The target is a HEAT repeat domain-containing protein from Chloroflexota, possibly a single domain of it, and the binder is a 64-residue minibinder.

Target sequence: MLGCAGINGYMPDKRVIEYHLSRLHDRSPAARIKAIRELGLLGDPATLEPLQVIFKNDPDAEVRKAAQDAGRAIFLKQREQSSAS

Starting binder sequence: QNSDESKKEILELIEVVAAAKSPEAREKMRRKLKAVIGLGILDLSEEEKEELIRKLDEKVKAAQ

The site is helical. It offers nonpolar side chains (P45, L48, L51, F55, F75), two glutamines (Q52, Q68) and several charges (E49, R72, R79). The binder meets it with its first two helices and the loop after helix 2.

All structures and outcomes here reflect a computer model's view of the interface, not laboratory measurements. Each step mutates the baseline, the best design so far, and is compared with it.

## Step 1: Position 32

Problem: Is predicted binding impaired by K32->Q?

Solution: Not at all; it is enhanced, and Q32 joins the baseline. This helix 2 residue rests against target P45 as either lysine or glutamine, so the contacts do not explain the gain. Shedding a positive charge beside a nonpolar ring may help.

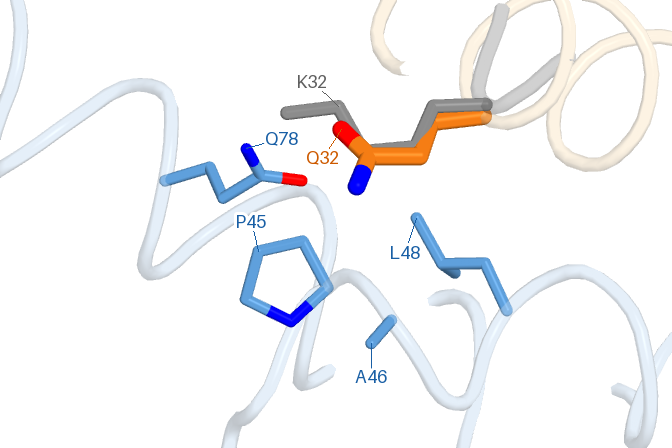
K32->Q near target P45, A46 and L48, with the old side chain gray, the new one orange and target residues blue. Throughout, dashed lines are the polar contacts of just the one model drawn; the description keeps to bonds found in a majority of the models.

## Step 2: Position 13

Problem: Does L13->F make a stronger predicted binder than the baseline, or a weaker one?

Solution: A weaker one, so L13 stays. On helix 1, leucine touches target F75. Phenylalanine reaches both F75 and R79, but binder E9 loses its own contact with F75. The larger ring may crowd its neighbor.

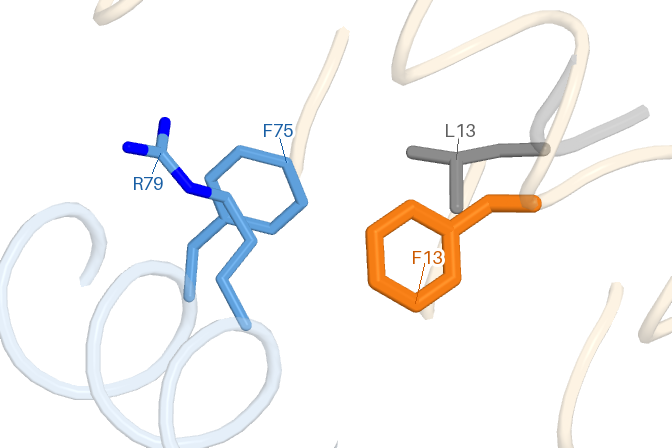
L13->F beside target F75 and R79.

## Step 3: Position 28

Problem: Can you tell whether K28->R improves or worsens modelled binding?

Solution: Neither; it looks neutral, and K28 remains. The swap preserves the positive charge at a helix 2 position where neither residue steadily touches the target.

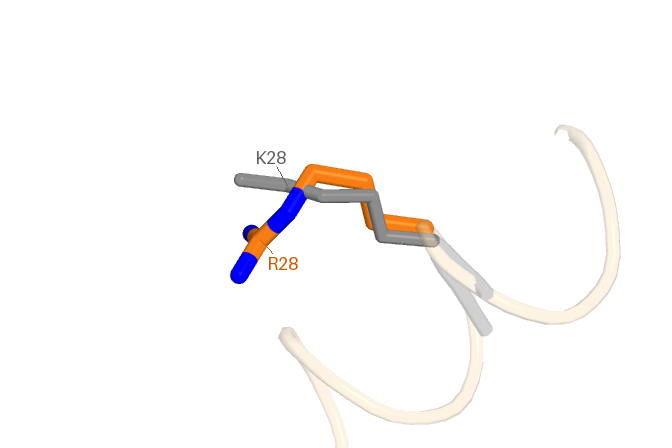
K28->R, with no target residue close enough to draw.

## Step 4: Position 39

Problem: Is the L39->A variant predicted to be the better binder?

Solution: No, far worse, and it is dropped. At the end of helix 2, L39 lies against target Q52 and F55, while its backbone hydrogen-bonds to Q68. With alanine, the model cannot place the binder reliably. A methyl group is probably too small to fill this space.

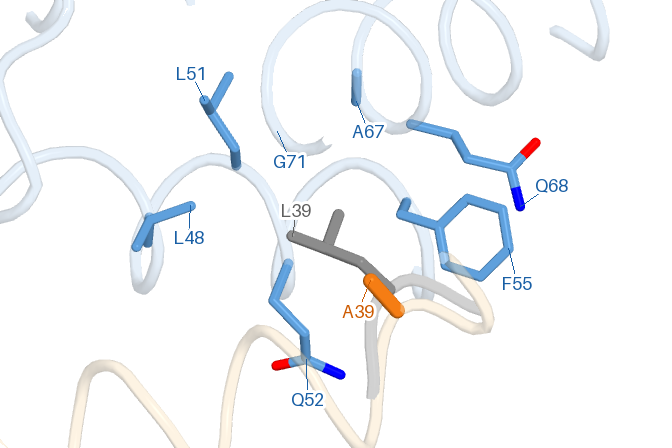
L39->A laid onto the earlier pose, near target Q52, F55 and Q68.

## Step 5: Position 36

Problem: How does V36->I affect predicted affinity?

Solution: It has no discernible effect, so V36 stays. Both branched, nonpolar side chains sit against target L48 and F75 from helix 2. The extra carbon seems to fit without adding anything.

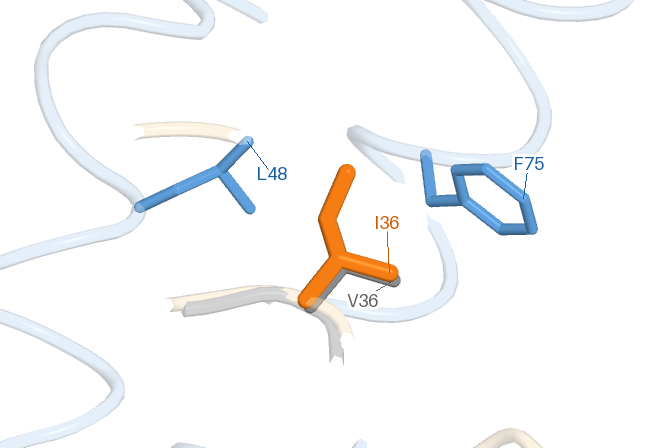
V36->I beside target L48 and F75.

## Step 6: Positions 4 and 29

Problem: Does D4->A + M29->R impair computed binding?

Solution: No, it enhances it, and both mutations carry forward. Neither position 4 in helix 1 nor position 29 in helix 2 holds a steady target contact, before or after. Helix stability or overall charge could matter, but the contacts offer no explanation, and neither mutation can be credited alone.

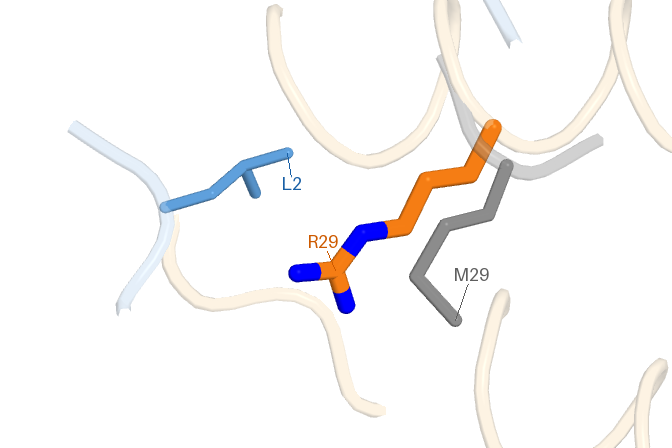
M29->R with target L2.

## Step 7: Position 41

Problem: Which better describes the I41->A variant: a stronger predicted binder or a weaker one?

Solution: A much weaker one, so I41 is kept. From the loop, isoleucine spans target Q68, R72 and F75. Alanine only grazes the first two and loses F75, and a new contact between binder L13 and target R79 does not compensate. Covering this patch apparently takes nonpolar bulk.

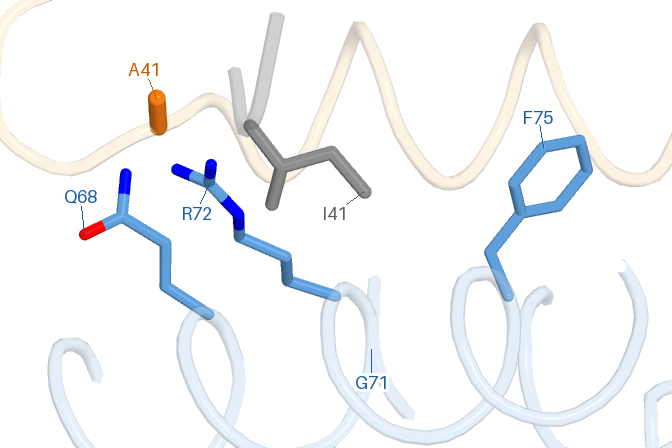
I41->A near target Q68, R72 and F75.

## Step 8: Positions 35, 39 and 41

Problem: Does A35->V + L39->M + I41->L improve or worsen predicted binding?

Solution: It worsens it greatly, and the baseline stands. V35 keeps alanine's contacts with target L48, E49 and Q52. M39 still meets Q52 and F55 but loses the backbone hydrogen bond to Q68, while L41 trades F75 for G71. Either loss could matter, and this step cannot separate them.

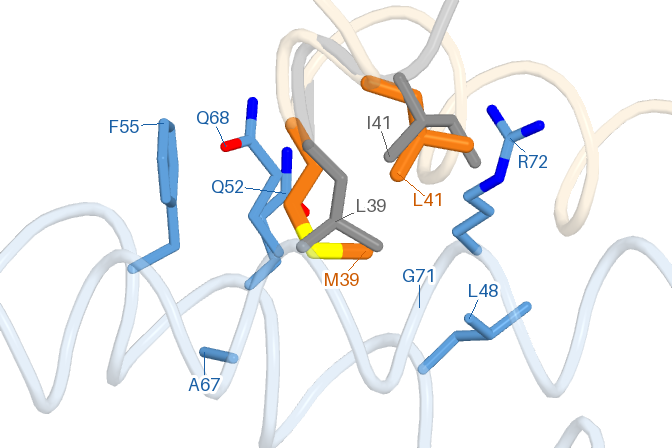
L39->M and I41->L near target Q52, F55, Q68, G71 and R72.

## Step 9: Positions 9 and 39

Problem: Is E9->L + L39->M predicted to give the better binder?

Solution: No, a far worse one, and both are discarded. On helix 1, L9 touches target F75 and R79 but cannot form glutamate's salt bridge to R79. M39 keeps leucine's contacts and adds L48, L51 and G71. The missing charge pair is one suspect, though methionine may also contribute.

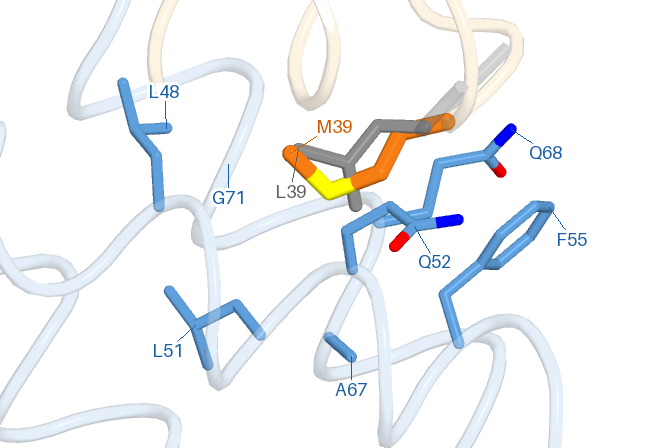
L39->M among target L48, L51, Q52, F55 and G71.

## Step 10: Position 39

Problem: What does L39->M alone do to predicted affinity?

Solution: Affinity falls sharply, so L39 stays. Methionine retains Q52, F55 and the hydrogen bond to Q68, and adds target L51 and G71. Elsewhere, binder E9 and L42 gain contacts with R79 and F75 respectively, while A35 loses target E49. The contacts do not readily explain the drop, but in this setting methionine suffices to cause it and may account for much of the previous two losses.

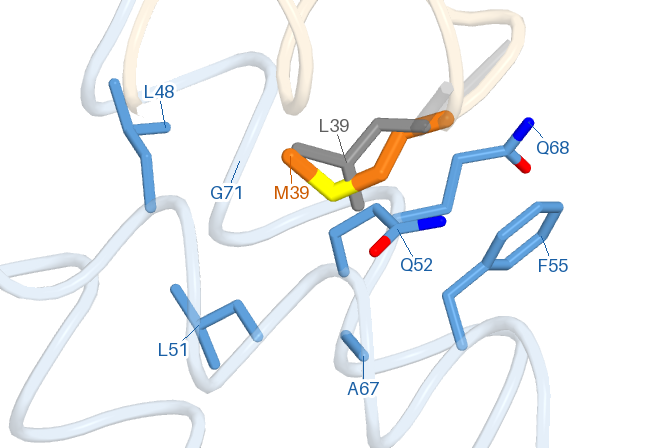
L39->M beside target L51, Q52, F55, Q68 and G71.

## Step 11: Positions 31 and 35

Problem: Is modelled binding impaired by R31->L + A35->V?

Solution: Yes, severely, and the pair is rejected. The model finds no convincing arrangement for the complex. Leucine cannot replace the salt bridge from R31 in helix 2 to target E49, and valine adds bulk where A35 nestles against L48, E49 and Q52. Either could be responsible.

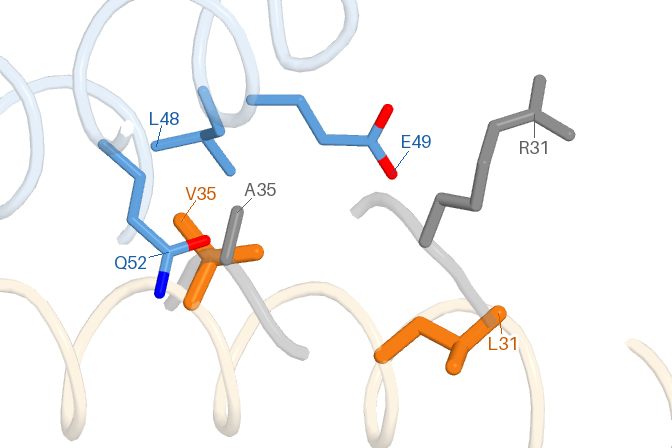
R31->L and A35->V near target L48, E49 and Q52.

## Step 12: Positions 38, 39 and 43

Problem: Is G38->L + L39->M + D43->P a stronger predicted binder than the baseline, or a weaker one?

Solution: A stronger one, and all three mutations are adopted. In helix 2, L38 leans on target Q52, which glycine only brushed. M39 gives up F55, keeps Q52 and the hydrogen bond, and now packs against L48, L51 and Q68. Loop position 43 remains without a steady contact. Binder A35 loses E49, and I41 loses Q68.

Since methionine alone fares badly, its effect evidently depends on its companions. L38 may steady the helix and P43 may stiffen the loop, but their contributions are not isolated.

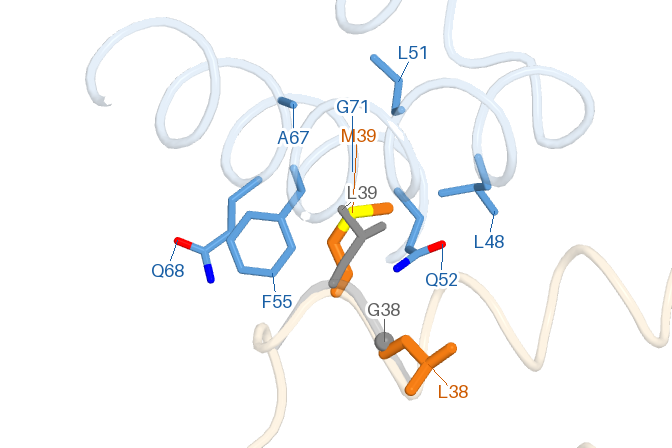
G38->L and L39->M near target L48, L51, Q52, F55 and Q68.

## Step 13: Positions 9, 32 and 36

Problem: Can you tell whether E9->D + Q32->H + V36->I improves or worsens computed binding?

Solution: It worsens it, leaving the baseline unchanged. D9 keeps the salt bridge to target R79 but loses F75. H32 adds contact with A46 and a hydrogen bond to the P45 backbone, and I36 matches valine's contacts. V36->I is neutral in step 5, so suspicion falls on the shorter acid or the histidine.

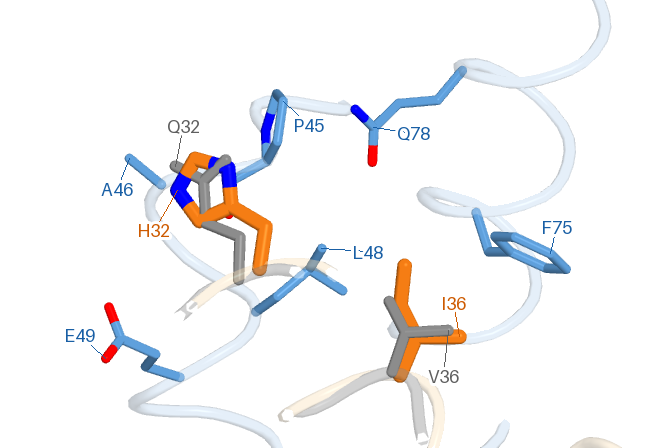
Q32->H and V36->I near target P45, A46, L48 and F75.

## Step 14: Position 9

Problem: Is the E9->Y variant predicted to bind better?

Solution: No, worse, so E9 remains. Tyrosine lies against target F75 and R79 but forfeits the salt bridge. Binder M39 gains G71 and I41 regains Q68, without making up the difference. This suggests that a negative charge suits R79 better than a ring does.

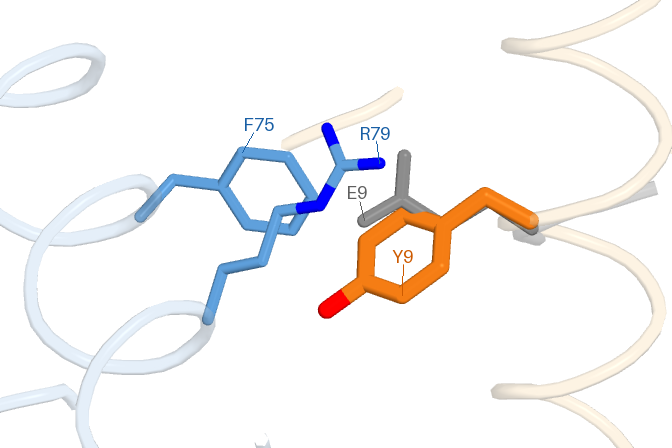
E9->Y beside target F75 and R79.

## Step 15: Positions 9, 39 and 41

Problem: How does predicted affinity respond to E9->R + M39->V + I41->H?

Solution: It decreases steeply, and none is kept. No dependable binding pose emerges. R9 would face the like charge of target R79, V39 shortens the reach toward L48 and L51, and H41 brings a polar ring to R72 and F75. All three are plausible liabilities.

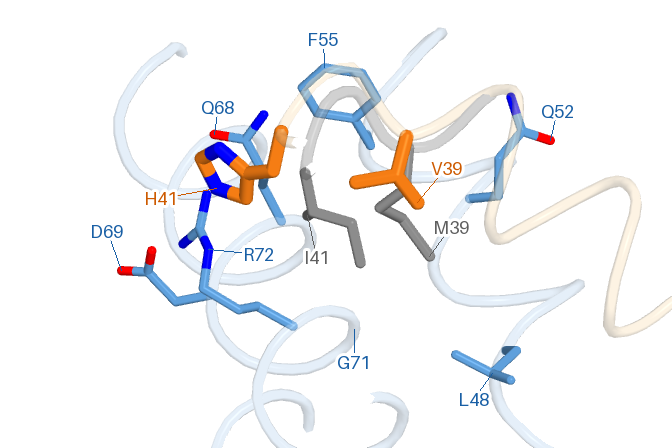
M39->V and I41->H laid onto the earlier pose, near target L48, Q52, R72 and F75.

## Step 16: Positions 9, 31 and 32

Problem: Is predicted binding impaired by E9->S + R31->E + Q32->H?

Solution: Yes, heavily, and the baseline holds. Both salt bridges vanish: S9 scarcely reaches target R79, and E31 hardly meets the similarly charged E49. H32 touches P45 and L48, while binder M39 gains G71 but stops packing against L48 and Q68. The lost charge pairs are a likely cause, though not an isolated one.

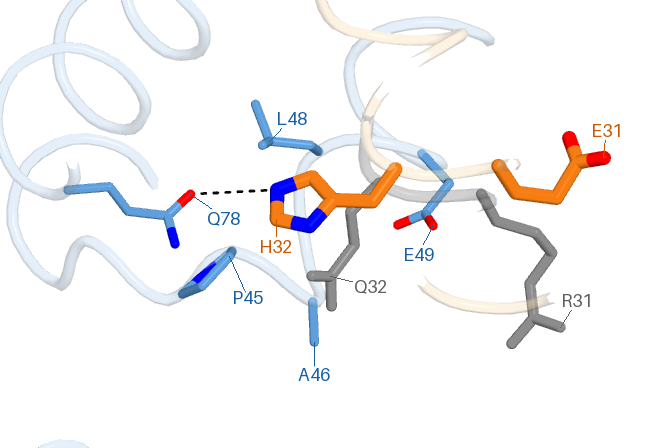
R31->E and Q32->H near target P45, L48 and E49.

## Step 17: Positions 9 and 40

Problem: Which describes E9->Y + G40->S: a stronger predicted binder or a weaker one?

Solution: A weaker one, so it is set aside. Y9 again replaces the R79 salt bridge with packing. In the loop, S40 preserves glycine's backbone hydrogen bond to target Q68, while binder I41 shifts from F75 to G71. Tyrosine alone is already unfavorable, so serine's effect is unclear.

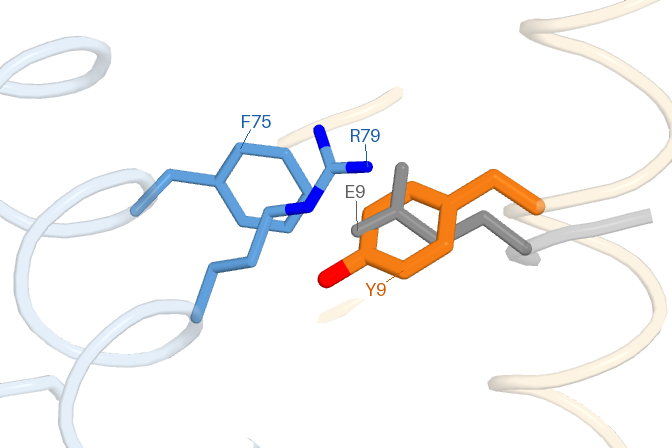
E9->Y near target F75 and R79.

## Step 18: Positions 32 and 40

Problem: Does Q32->F + G40->F improve or worsen modelled binding?

Solution: It worsens it considerably, and neither carries forward. F32 extends beyond target P45 to L48, F75 and Q78, and F40 adds F55 while keeping its hydrogen bond. However, binder E9 loses F75 and M39 no longer packs against Q68. The rings may displace existing contacts, or the loop may need glycine's flexibility.

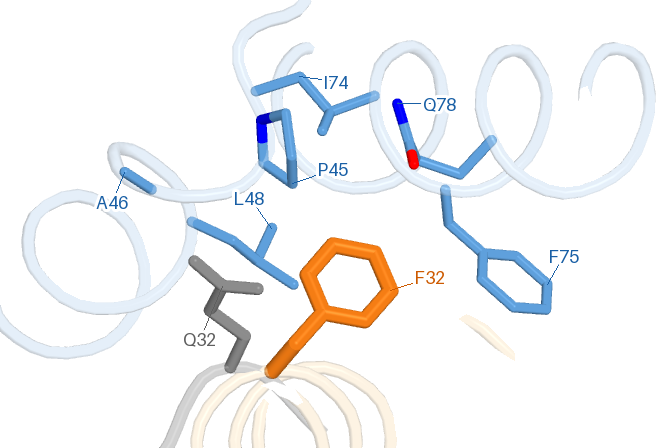
Q32->F near target P45, L48, F75 and Q78.

## Step 19: Positions 32, 40 and 42

Problem: Is Q32->Y + G40->R + L42->V predicted to be the better binder?

Solution: No, far worse, and it is dropped. The model cannot settle on a placement. Large side chains again occupy positions 32 and 40, and valine shortens a loop residue that only skims target F75 and R79. The resemblance to step 18 hints at crowding, without identifying a culprit.

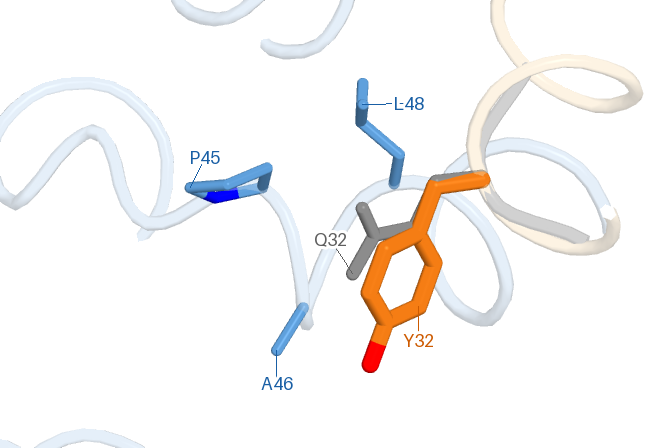
Q32->Y laid onto the earlier pose, near target P45, A46 and L48.

## What this target wants

The best design comes from step 12 and carries D4->A + M29->R + K32->Q + G38->L + L39->M + D43->P. It is predicted to bind far better than the start, with a confidently modelled interface.

Final binder sequence: QNSAESKKEILELIEVVAAAKSPEAREKRRRQLKAVILMGILPLSEEEKEELIRKLDEKVKAAQ

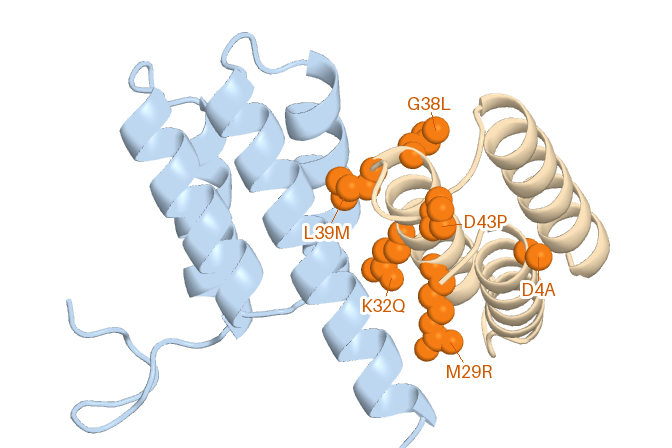
The final complex, with the target pale blue, the binder pale orange and side chains that differ from the start as orange spheres.

The predictions favor substantial nonpolar side chains at binder positions 39 and 41. Isoleucine at 41 covers target R72 and F75. Position 39 takes leucine, or methionine reaching L48 and L51 when accompanied by L38 and P43. Around them sit L13 against target F75, valine or isoleucine at 36 against L48 and F75, and small A35 against L48 and Q52.

They also favor complementary charges flanking this core: binder E9 with target R79 and, less directly tested, binder R31 with target E49. Glutamine is preferred to lysine at 32, and the backbones of 39 and 40 hydrogen-bond to target Q68.

The predictions disfavor alanine at 39 or 41, methionine at 39 without its companions, and aromatic rings at 9 or 13. Large residues at 32 and 40, valine at 35 and charge reversals also look risky, although they appear only in combinations. Extra contacts alone are a poor guide to predicted binding here.